Mutating a nanobody against the TipAS antibiotic-recognition domain

The target is a TipAS antibiotic-recognition domain-containing protein from Bacillota.

Target sequence: MQKEAKILWGHTDAWKEFEQKNAHTDAEQAGRQLMDILTSVGAMQTLAPDAPAVQEKIAALQNHITTHFYTCTGEILASLGQMYVQDDRFRKNIDKQCGEGAAEFIHRAIDIYCKKEE

Starting nanobody, numbered sequentially along the chain: QVQLQESGGGLVQAGGSLRLSCAASGRTSYILTIGWFRQAPGKEREFVTAILLPGGKTNYADSVKGRFTISRDNAKNTAYLQMNSLKPEDTAVYYCAGRWFFLTSSEELYDYWGQGTQVTVSS

Structure prediction before any mutation:
């Protein structure tokens, strides 16, 4: 469908409008929504990382990435969680946006989530 | 540490094409998004395009949509900017930038920056 549409209308105003709307709106908005999920997990730091409410948000995180960006397997999700704590700049950005200690908490919650999938 | 290095800039006549490259090295797993920005003399730096490396989703500024195409080669940790139908208004220093997170047009949210490459489009 998308390849066919580009071939047929690649140089028309309709195709240019379609590309502009699709590429510009969906991807950036999906990123903001992803940060909202991470922020909601960071707001639950008084709970245990294996608490059902926390684990539901990790499942929502995985589903959101899969729906809007790429298939987020358990292995990819675990790698993302590890990345959040391995670089001080990643940890700093997540903690600044989602709450102090959030990067570590999210990482632990993801690890628990991914082990349950084994 | 992540290093970004642009290449492919130069002088081209209006209507021509150039292909820029942005090679990432170091801890490249910390980059989820590569973006391109440009700064014309006396103007503020502006967003051109970005690509989310996993999955390849893209954003384009309206001024370049239909003329510029961003792509990536994850095996080489490199993003490419194919610039077609160039106009004198495209003359600028082009910077690639890296971000730990998902796509954005907001330059202040990019963490890693290259040194820039000059693109000059003569009339």

All structures and binding outcomes here are computed from modelled interfaces, not measured.

The first trial combines R99S and L103I in CDR3, and the predicted outcome against the starting design is a large gain. The nanobody's Arg99 has no steady target contact, while Ser99 grazes the target's Phe90. Leu103 only brushes the target's Ala27 and Glu28, whereas Ile103 rests against Ala27.

The pose also shifts. The nanobody's Thr28 gains packing and a backbone hydrogen bond with the target's Trp9, and its Pro54 reaches the target's Leu8. Its Thr104 loses a hydrogen bond to the target's Glu28, and its Asp111 loses a salt bridge to the target's Arg89. Removing a bulky arginine may let the loop settle differently, but neither mutation can be credited alone. Both are kept, and this design becomes the reference, the best so far, on which the next trial builds.

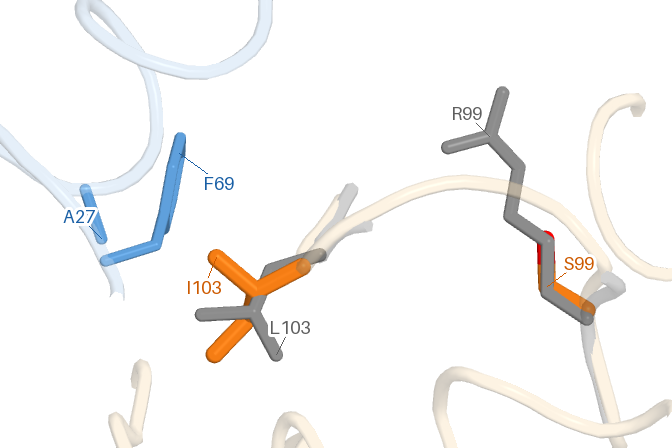
R99S and L103I near the target's Ala27 and Phe69, with the old binder laid onto the new pose, old side chains in gray, new ones in orange and target residues in blue. The close-ups each come from a single predicted structure, whose polar contacts are dashed; a bond that most other predictions lack is treated as absent in the text.

Trial 2 is L52Y in CDR2, which in the model seems to strongly disfavor complex formation relative to the reference. The nanobody's Leu52 lies against the target's Phe69 and Tyr70, and with tyrosine there is no reliable pose. An aromatic ring sounds like a natural partner for those two, but it may be too large and rigid for the space. Leu52 stays.

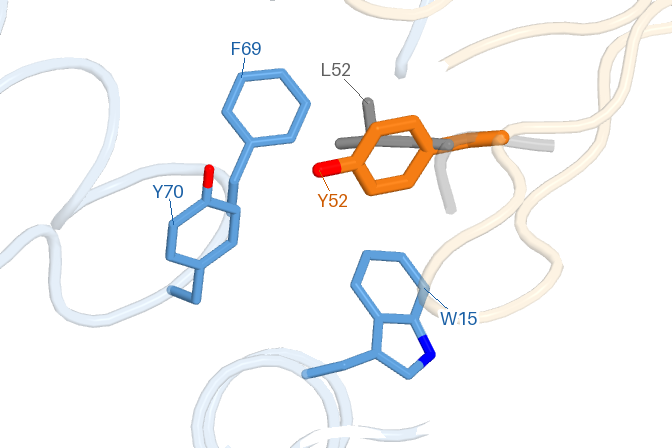
L52Y with the target's Trp15, Phe69 and Tyr70.

Trial 3 pairs P54V in CDR2 with L109E in CDR3, and this form is predicted to perform much worse than the reference. Pro54 contacts the target's Leu8 and Tyr70, and Leu109 contacts the target's Met35 and Gln97. The variant cannot be placed with confidence. A charge beside methionine could be costly, as could losing proline's restraint on the backbone, and the trial cannot separate the two. Neither is kept.

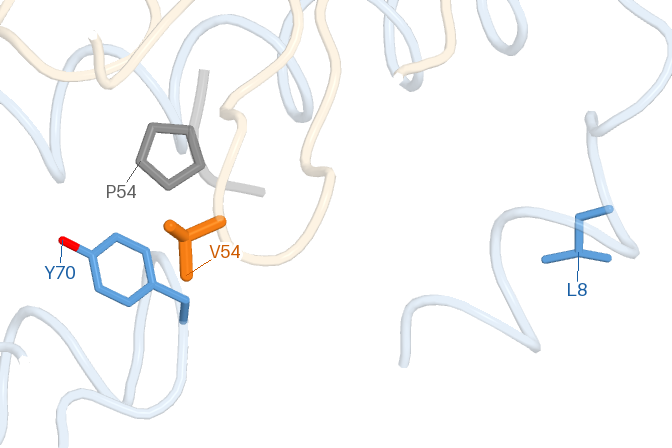
P54V with the target's Leu8 and Tyr70.

In trial 4, the CDR3 variant D111Q is expected to bind far less tightly than the reference. Even without its original salt bridge, Asp111 is well connected: it sits against the target's Arg89, Phe90 and Asn93, with a backbone hydrogen bond to Arg89 and a hydrogen bond to Asn93. Glutamine yields no trustworthy pose. Its extra length may spoil that geometry, and it gives up a negative charge near an arginine. Asp111 stays.

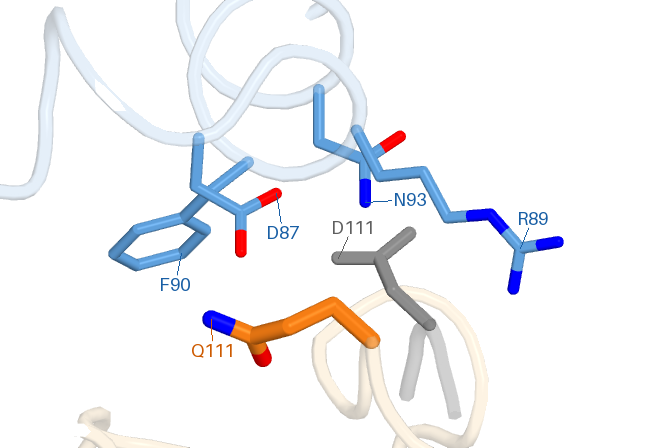
D111Q with the target's Asp87, Arg89, Phe90 and Asn93.

Trial 5 makes L32I in CDR1 and F102Y in CDR3, which would seem to leave predicted affinity much lower. Leu32 touches the target's Leu8 and Leu80, while Phe102 nestles among the target's Leu34, Ile65, Phe69, Tyr70 and Leu80. No dependable pose emerges for the pair. Adding a hydroxyl in such greasy surroundings is a plausible cause, though the isoleucine could contribute. Both are dropped.

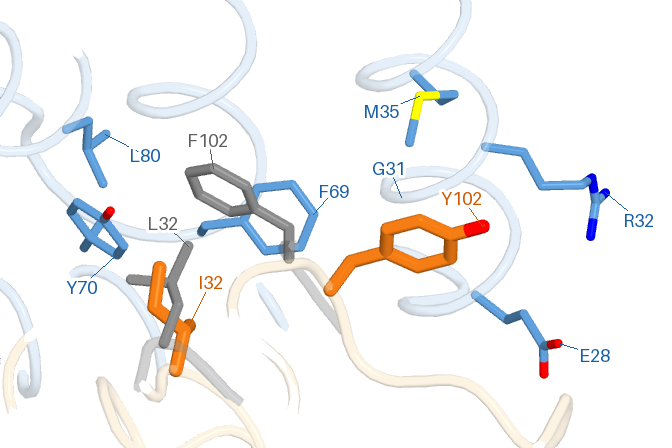
L32I and F102Y, with target residues including Met35, Phe69, Tyr70 and Leu80.

Trial 6 is S99D, and its computed outcome against the reference is a large loss. Ser99 skims the target's Phe90, whereas Asp99 has no lasting contact. The effects appear elsewhere. The nanobody's Lys57 loses Phe69 and its hydrogen bond to the backbone of His68 on the target, and its Trp100 loses the target's Asn93. Instead, Leu52 and Lys57 meet the target's Phe18, and Lys57 hydrogen bonds to the backbone of the target's Thr25. Position 99 may matter mostly through how it sets up CDR3, with a small neutral residue suiting it better than a charged one. Ser99 stays.

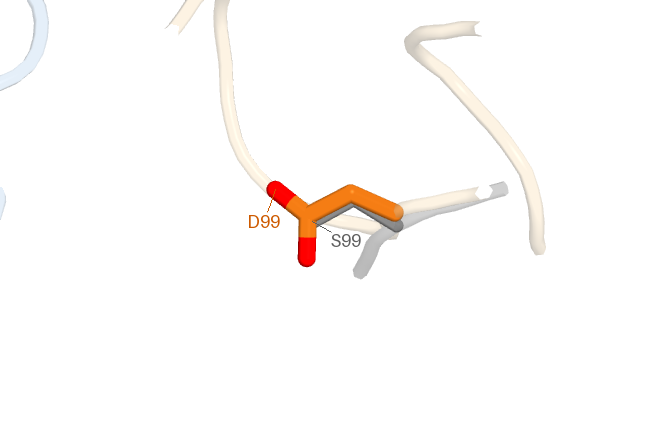
S99D, with no target residue close enough to be drawn.

Trial 7 brings I31V and L32G together in CDR1, and they are predicted to strongly disfavor complex formation. In the reference, Ile31 leans on the target's Phe90, and Leu32 on the target's Leu8 and Leu80. The model finds no convincing placement for the variant. Both mutations remove hydrophobic surface, and glycine may also loosen the loop, so either could be responsible. Neither is carried forward.

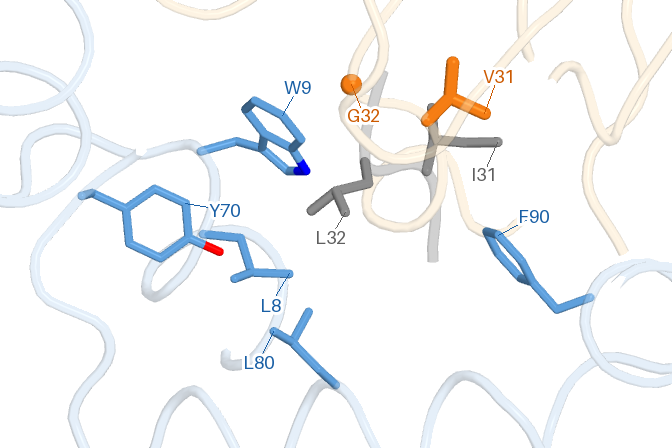
I31V and L32G with the target's Leu8, Trp9, Tyr70, Leu80 and Phe90.

In trial 8, the L52I form performs far worse than the reference in the prediction. Leucine's fit against the target's Phe69 and Tyr70 gives way to an uncertain pose. Isoleucine has the same size and similar hydrophobicity but branches closer to the backbone. Taken with L52Y, this suggests that the site is particular about shape. Leu52 is retained.

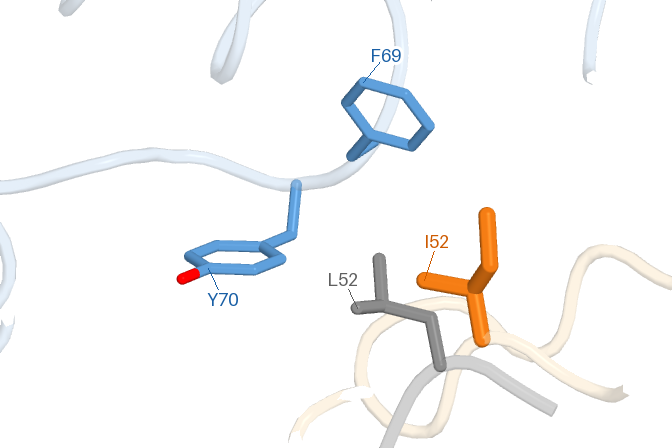
L52I with the target's Phe69 and Tyr70.

In trial 9, the P54K variant is predicted to bind more tightly than the reference. Pro54 touches the target's Leu8 and Tyr70, and Lys54 keeps only Tyr70. The nanobody's Thr28 and Leu53 also let go of the target's Trp9, including the backbone hydrogen bond from Thr28. Lysine's long hydrocarbon stem can lie along an aromatic ring with its charge in solvent, but these contact changes do not explain the gain. They do suggest that gripping Leu8 and Trp9 is dispensable. P54K joins the reference.

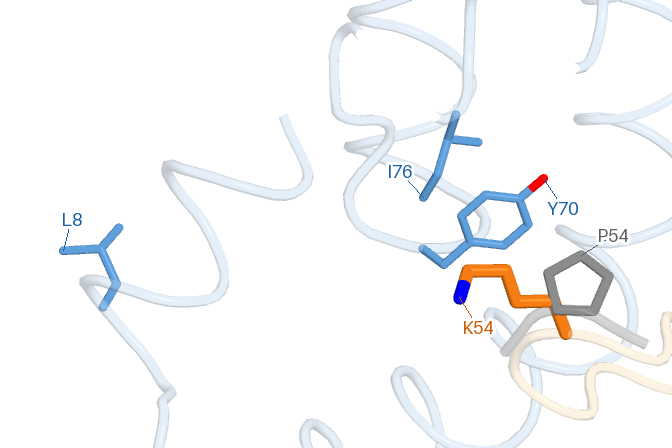
P54K with the target's Leu8, Tyr70 and Ile76.

Trial 10 is K57Y in CDR2, which would seem to leave modelled affinity far lower. In the current reference, Lys57 lies against the target's Ala27 and Phe69, and the tyrosine variant has no credible pose. A slender, flexible side chain may fit here where a stiff ring cannot, and the lost charge could matter too. Lys57 stays.

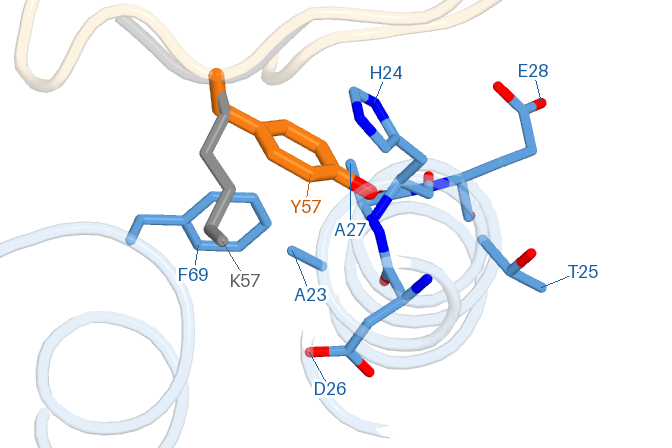
K57Y laid onto the earlier design's pose, with target residues including His24, Ala27, Glu28 and Phe69.

Trial 11 combines L32F in CDR1 with G55S in CDR2, and the predicted outcome is a large loss. Leu32 now sits against the target's Leu80 and Met83, while Gly55 has no consistent target contact. The variant's placement is unresolved. Phenylalanine might crowd those target residues, or the CDR2 turn might need backbone angles that glycine adopts more easily than serine. Both are discarded.

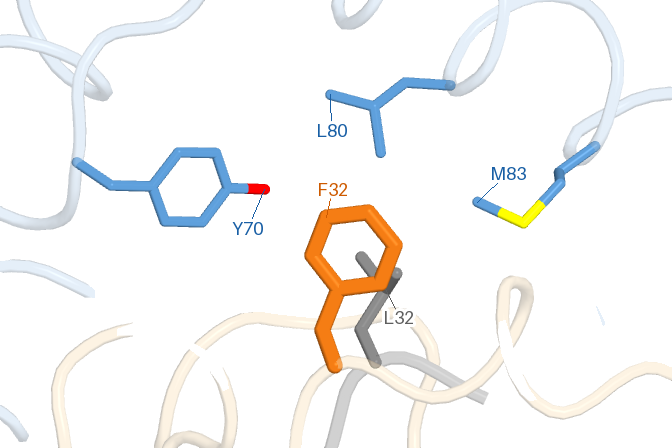
L32F with the target's Tyr70, Leu80 and Met83.

Trial 12 is N59K in CDR2, which is computed to strongly disfavor complex formation relative to the reference. Asn59 hydrogen bonds to the target's Glu28, and Lys59 packs against that same glutamate and forms a salt bridge with it. That looks attractive, so the contacts do not account for the result. One possibility is that desolvating and immobilizing a lysine costs more than the ion pair returns. Asn59 stays.

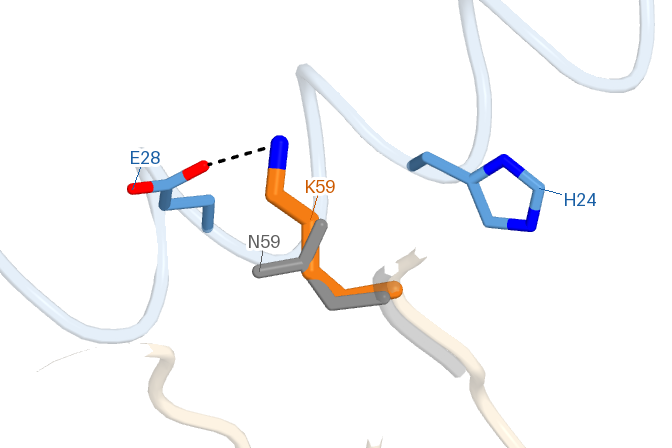
N59K with the target's His24 and Glu28.

Trial 13 pairs L52T in CDR2 with Y112W in CDR3, a form expected to perform much worse than the reference. Leu52 covers the target's Phe69 and Tyr70. Tyr112 hydrogen bonds to the target's Asp87 and rests against Asp87, Arg89 and Phe90. With both replaced, the model settles on no firm pose. Threonine is smaller and more polar than leucine, and tryptophan is bulkier than tyrosine and lacks its hydroxyl, so both are suspects. Neither is kept.

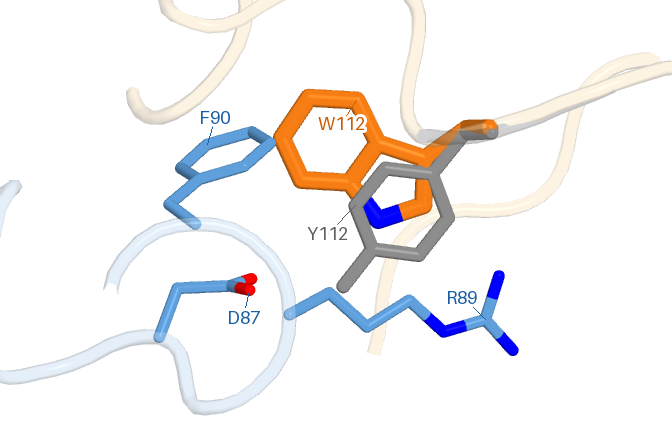
Y112W laid onto the earlier design's pose, with the target's Asp87, Arg89 and Phe90.

In trial 14, the L32V variant is predicted to bind more tightly than the reference. Leu32 presses on the target's Leu80 and Met83, whereas Val32 only just reaches them, and the nanobody's Ile103 loses its contact with the target's Ala27. Less contact does not itself explain a gain, though a smaller hydrophobic residue may relieve crowding. The earlier isoleucine, glycine and phenylalanine at position 32 each came with a second mutation, so they offer no clean comparison. L32V joins the reference.

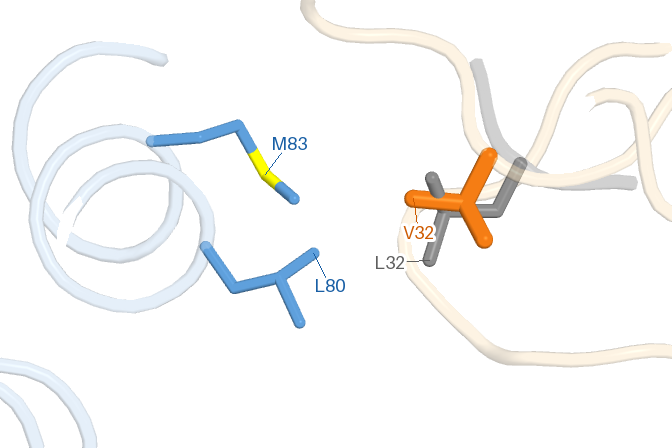
L32V with the target's Leu80 and Met83.

Trial 15 makes K54Y and Y112L, which would seem to leave computed affinity much lower. In this reference, Lys54 lies along the target's Tyr70 and Ile76, and Tyr112 still contacts the target's Asp87, Arg89 and Phe90. The variant gives no reliable complex. Leucine cannot reproduce the hydrogen bond to Asp87, and a ring at position 54 may fit poorly, but their effects are not separated. Both are dropped.

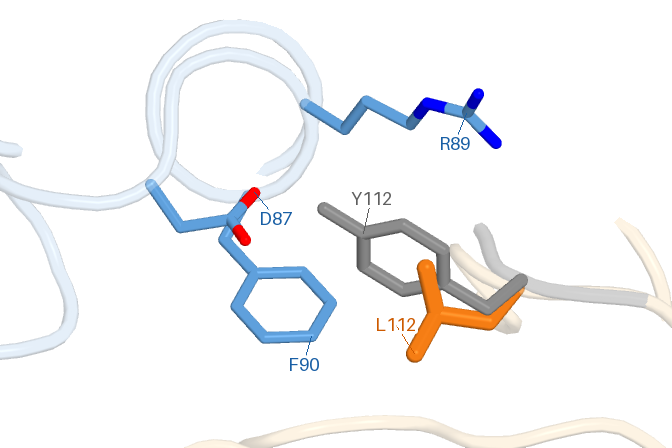
Y112L laid onto the earlier design's pose, with the target's Asp87, Arg89 and Phe90.

Trial 16 is D111K, and the predicted outcome against the reference is a large loss. Asp111 packs and hydrogen bonds around the target's Arg89, Phe90 and Asn93, whereas the lysine variant cannot be positioned with any certainty. A positive charge near Arg89 is probably unwelcome. Since neutral glutamine also fares badly, aspartate's short reach or its negative charge may matter beyond simply avoiding repulsion. Asp111 stays.

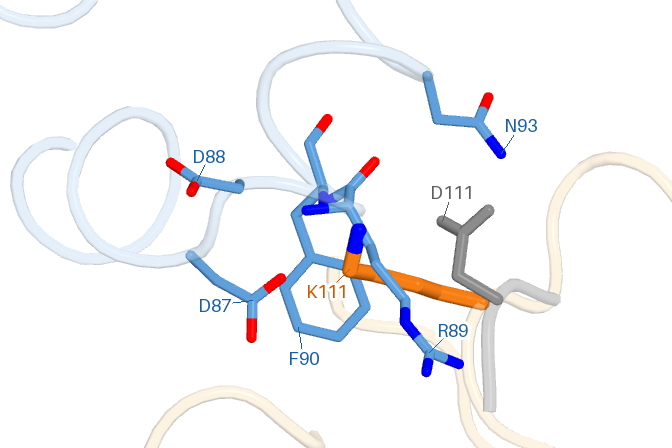
D111K laid onto the earlier design's pose, with the target's Asp87, Asp88, Arg89, Phe90 and Asn93.

The best design overall comes from trial 14 and carries L32V, P54K, R99S and L103I. It is predicted to bind far better than the start, with a confidently modelled interface.

Final sequence: QVQLQESGGGLVQAGGSLRLSCAASGRTSYIVTIGWFRQAPGKEREFVTAILLKGGKTNYADSVKGRFTISRDNAKNTAYLQMNSLKPEDTAVYYCAGSWFFITSSEELYDYWGQGTQVTVSS

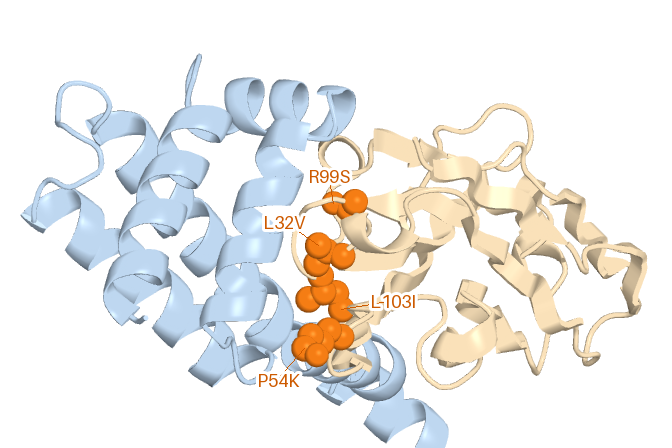
The whole final complex, with the target in pale blue, the nanobody in pale orange and the side chains that differ from the start as orange spheres.

For this target, the predictions favor a hydrophobic CDR3 core set against a largely helical surface. The nanobody's Trp100 contacts the target's Met35, Leu38, Met83, Tyr84, Phe90, Asn93 and Ile94. Its Phe101 covers the target's Gly31, Leu34, Met35 and Leu38, and its Phe102 sits among the target's Leu34, Ile65, Phe69, Tyr70 and Leu80. Trp100 and Phe101 are never mutated, so their importance is inferred from contacts alone. Around this core, the nanobody's Leu52 meets the target's Phe69 and Tyr70, its Tyr30 and Ile31 meet Phe90, and its Leu109 meets Met35.

At the edges, the predictions favor well-fitted polar residues on the nanobody: Asp111 by the target's Arg89 and Asn93, Tyr112 by the target's Asp87, and Asn59 by the target's His24 and Glu28. They also favor flexible lysines at nanobody positions 54 and 57, a modest valine at 32, and a small neutral serine at 99, adopted together with Ile103.

The clearest things to avoid, each tested alone, are tyrosine or isoleucine at nanobody position 52, tyrosine at 57, lysine at 59, aspartate at 99, and glutamine or lysine at 111. In these models, fit seems to count for more than added bulk or an extra salt bridge.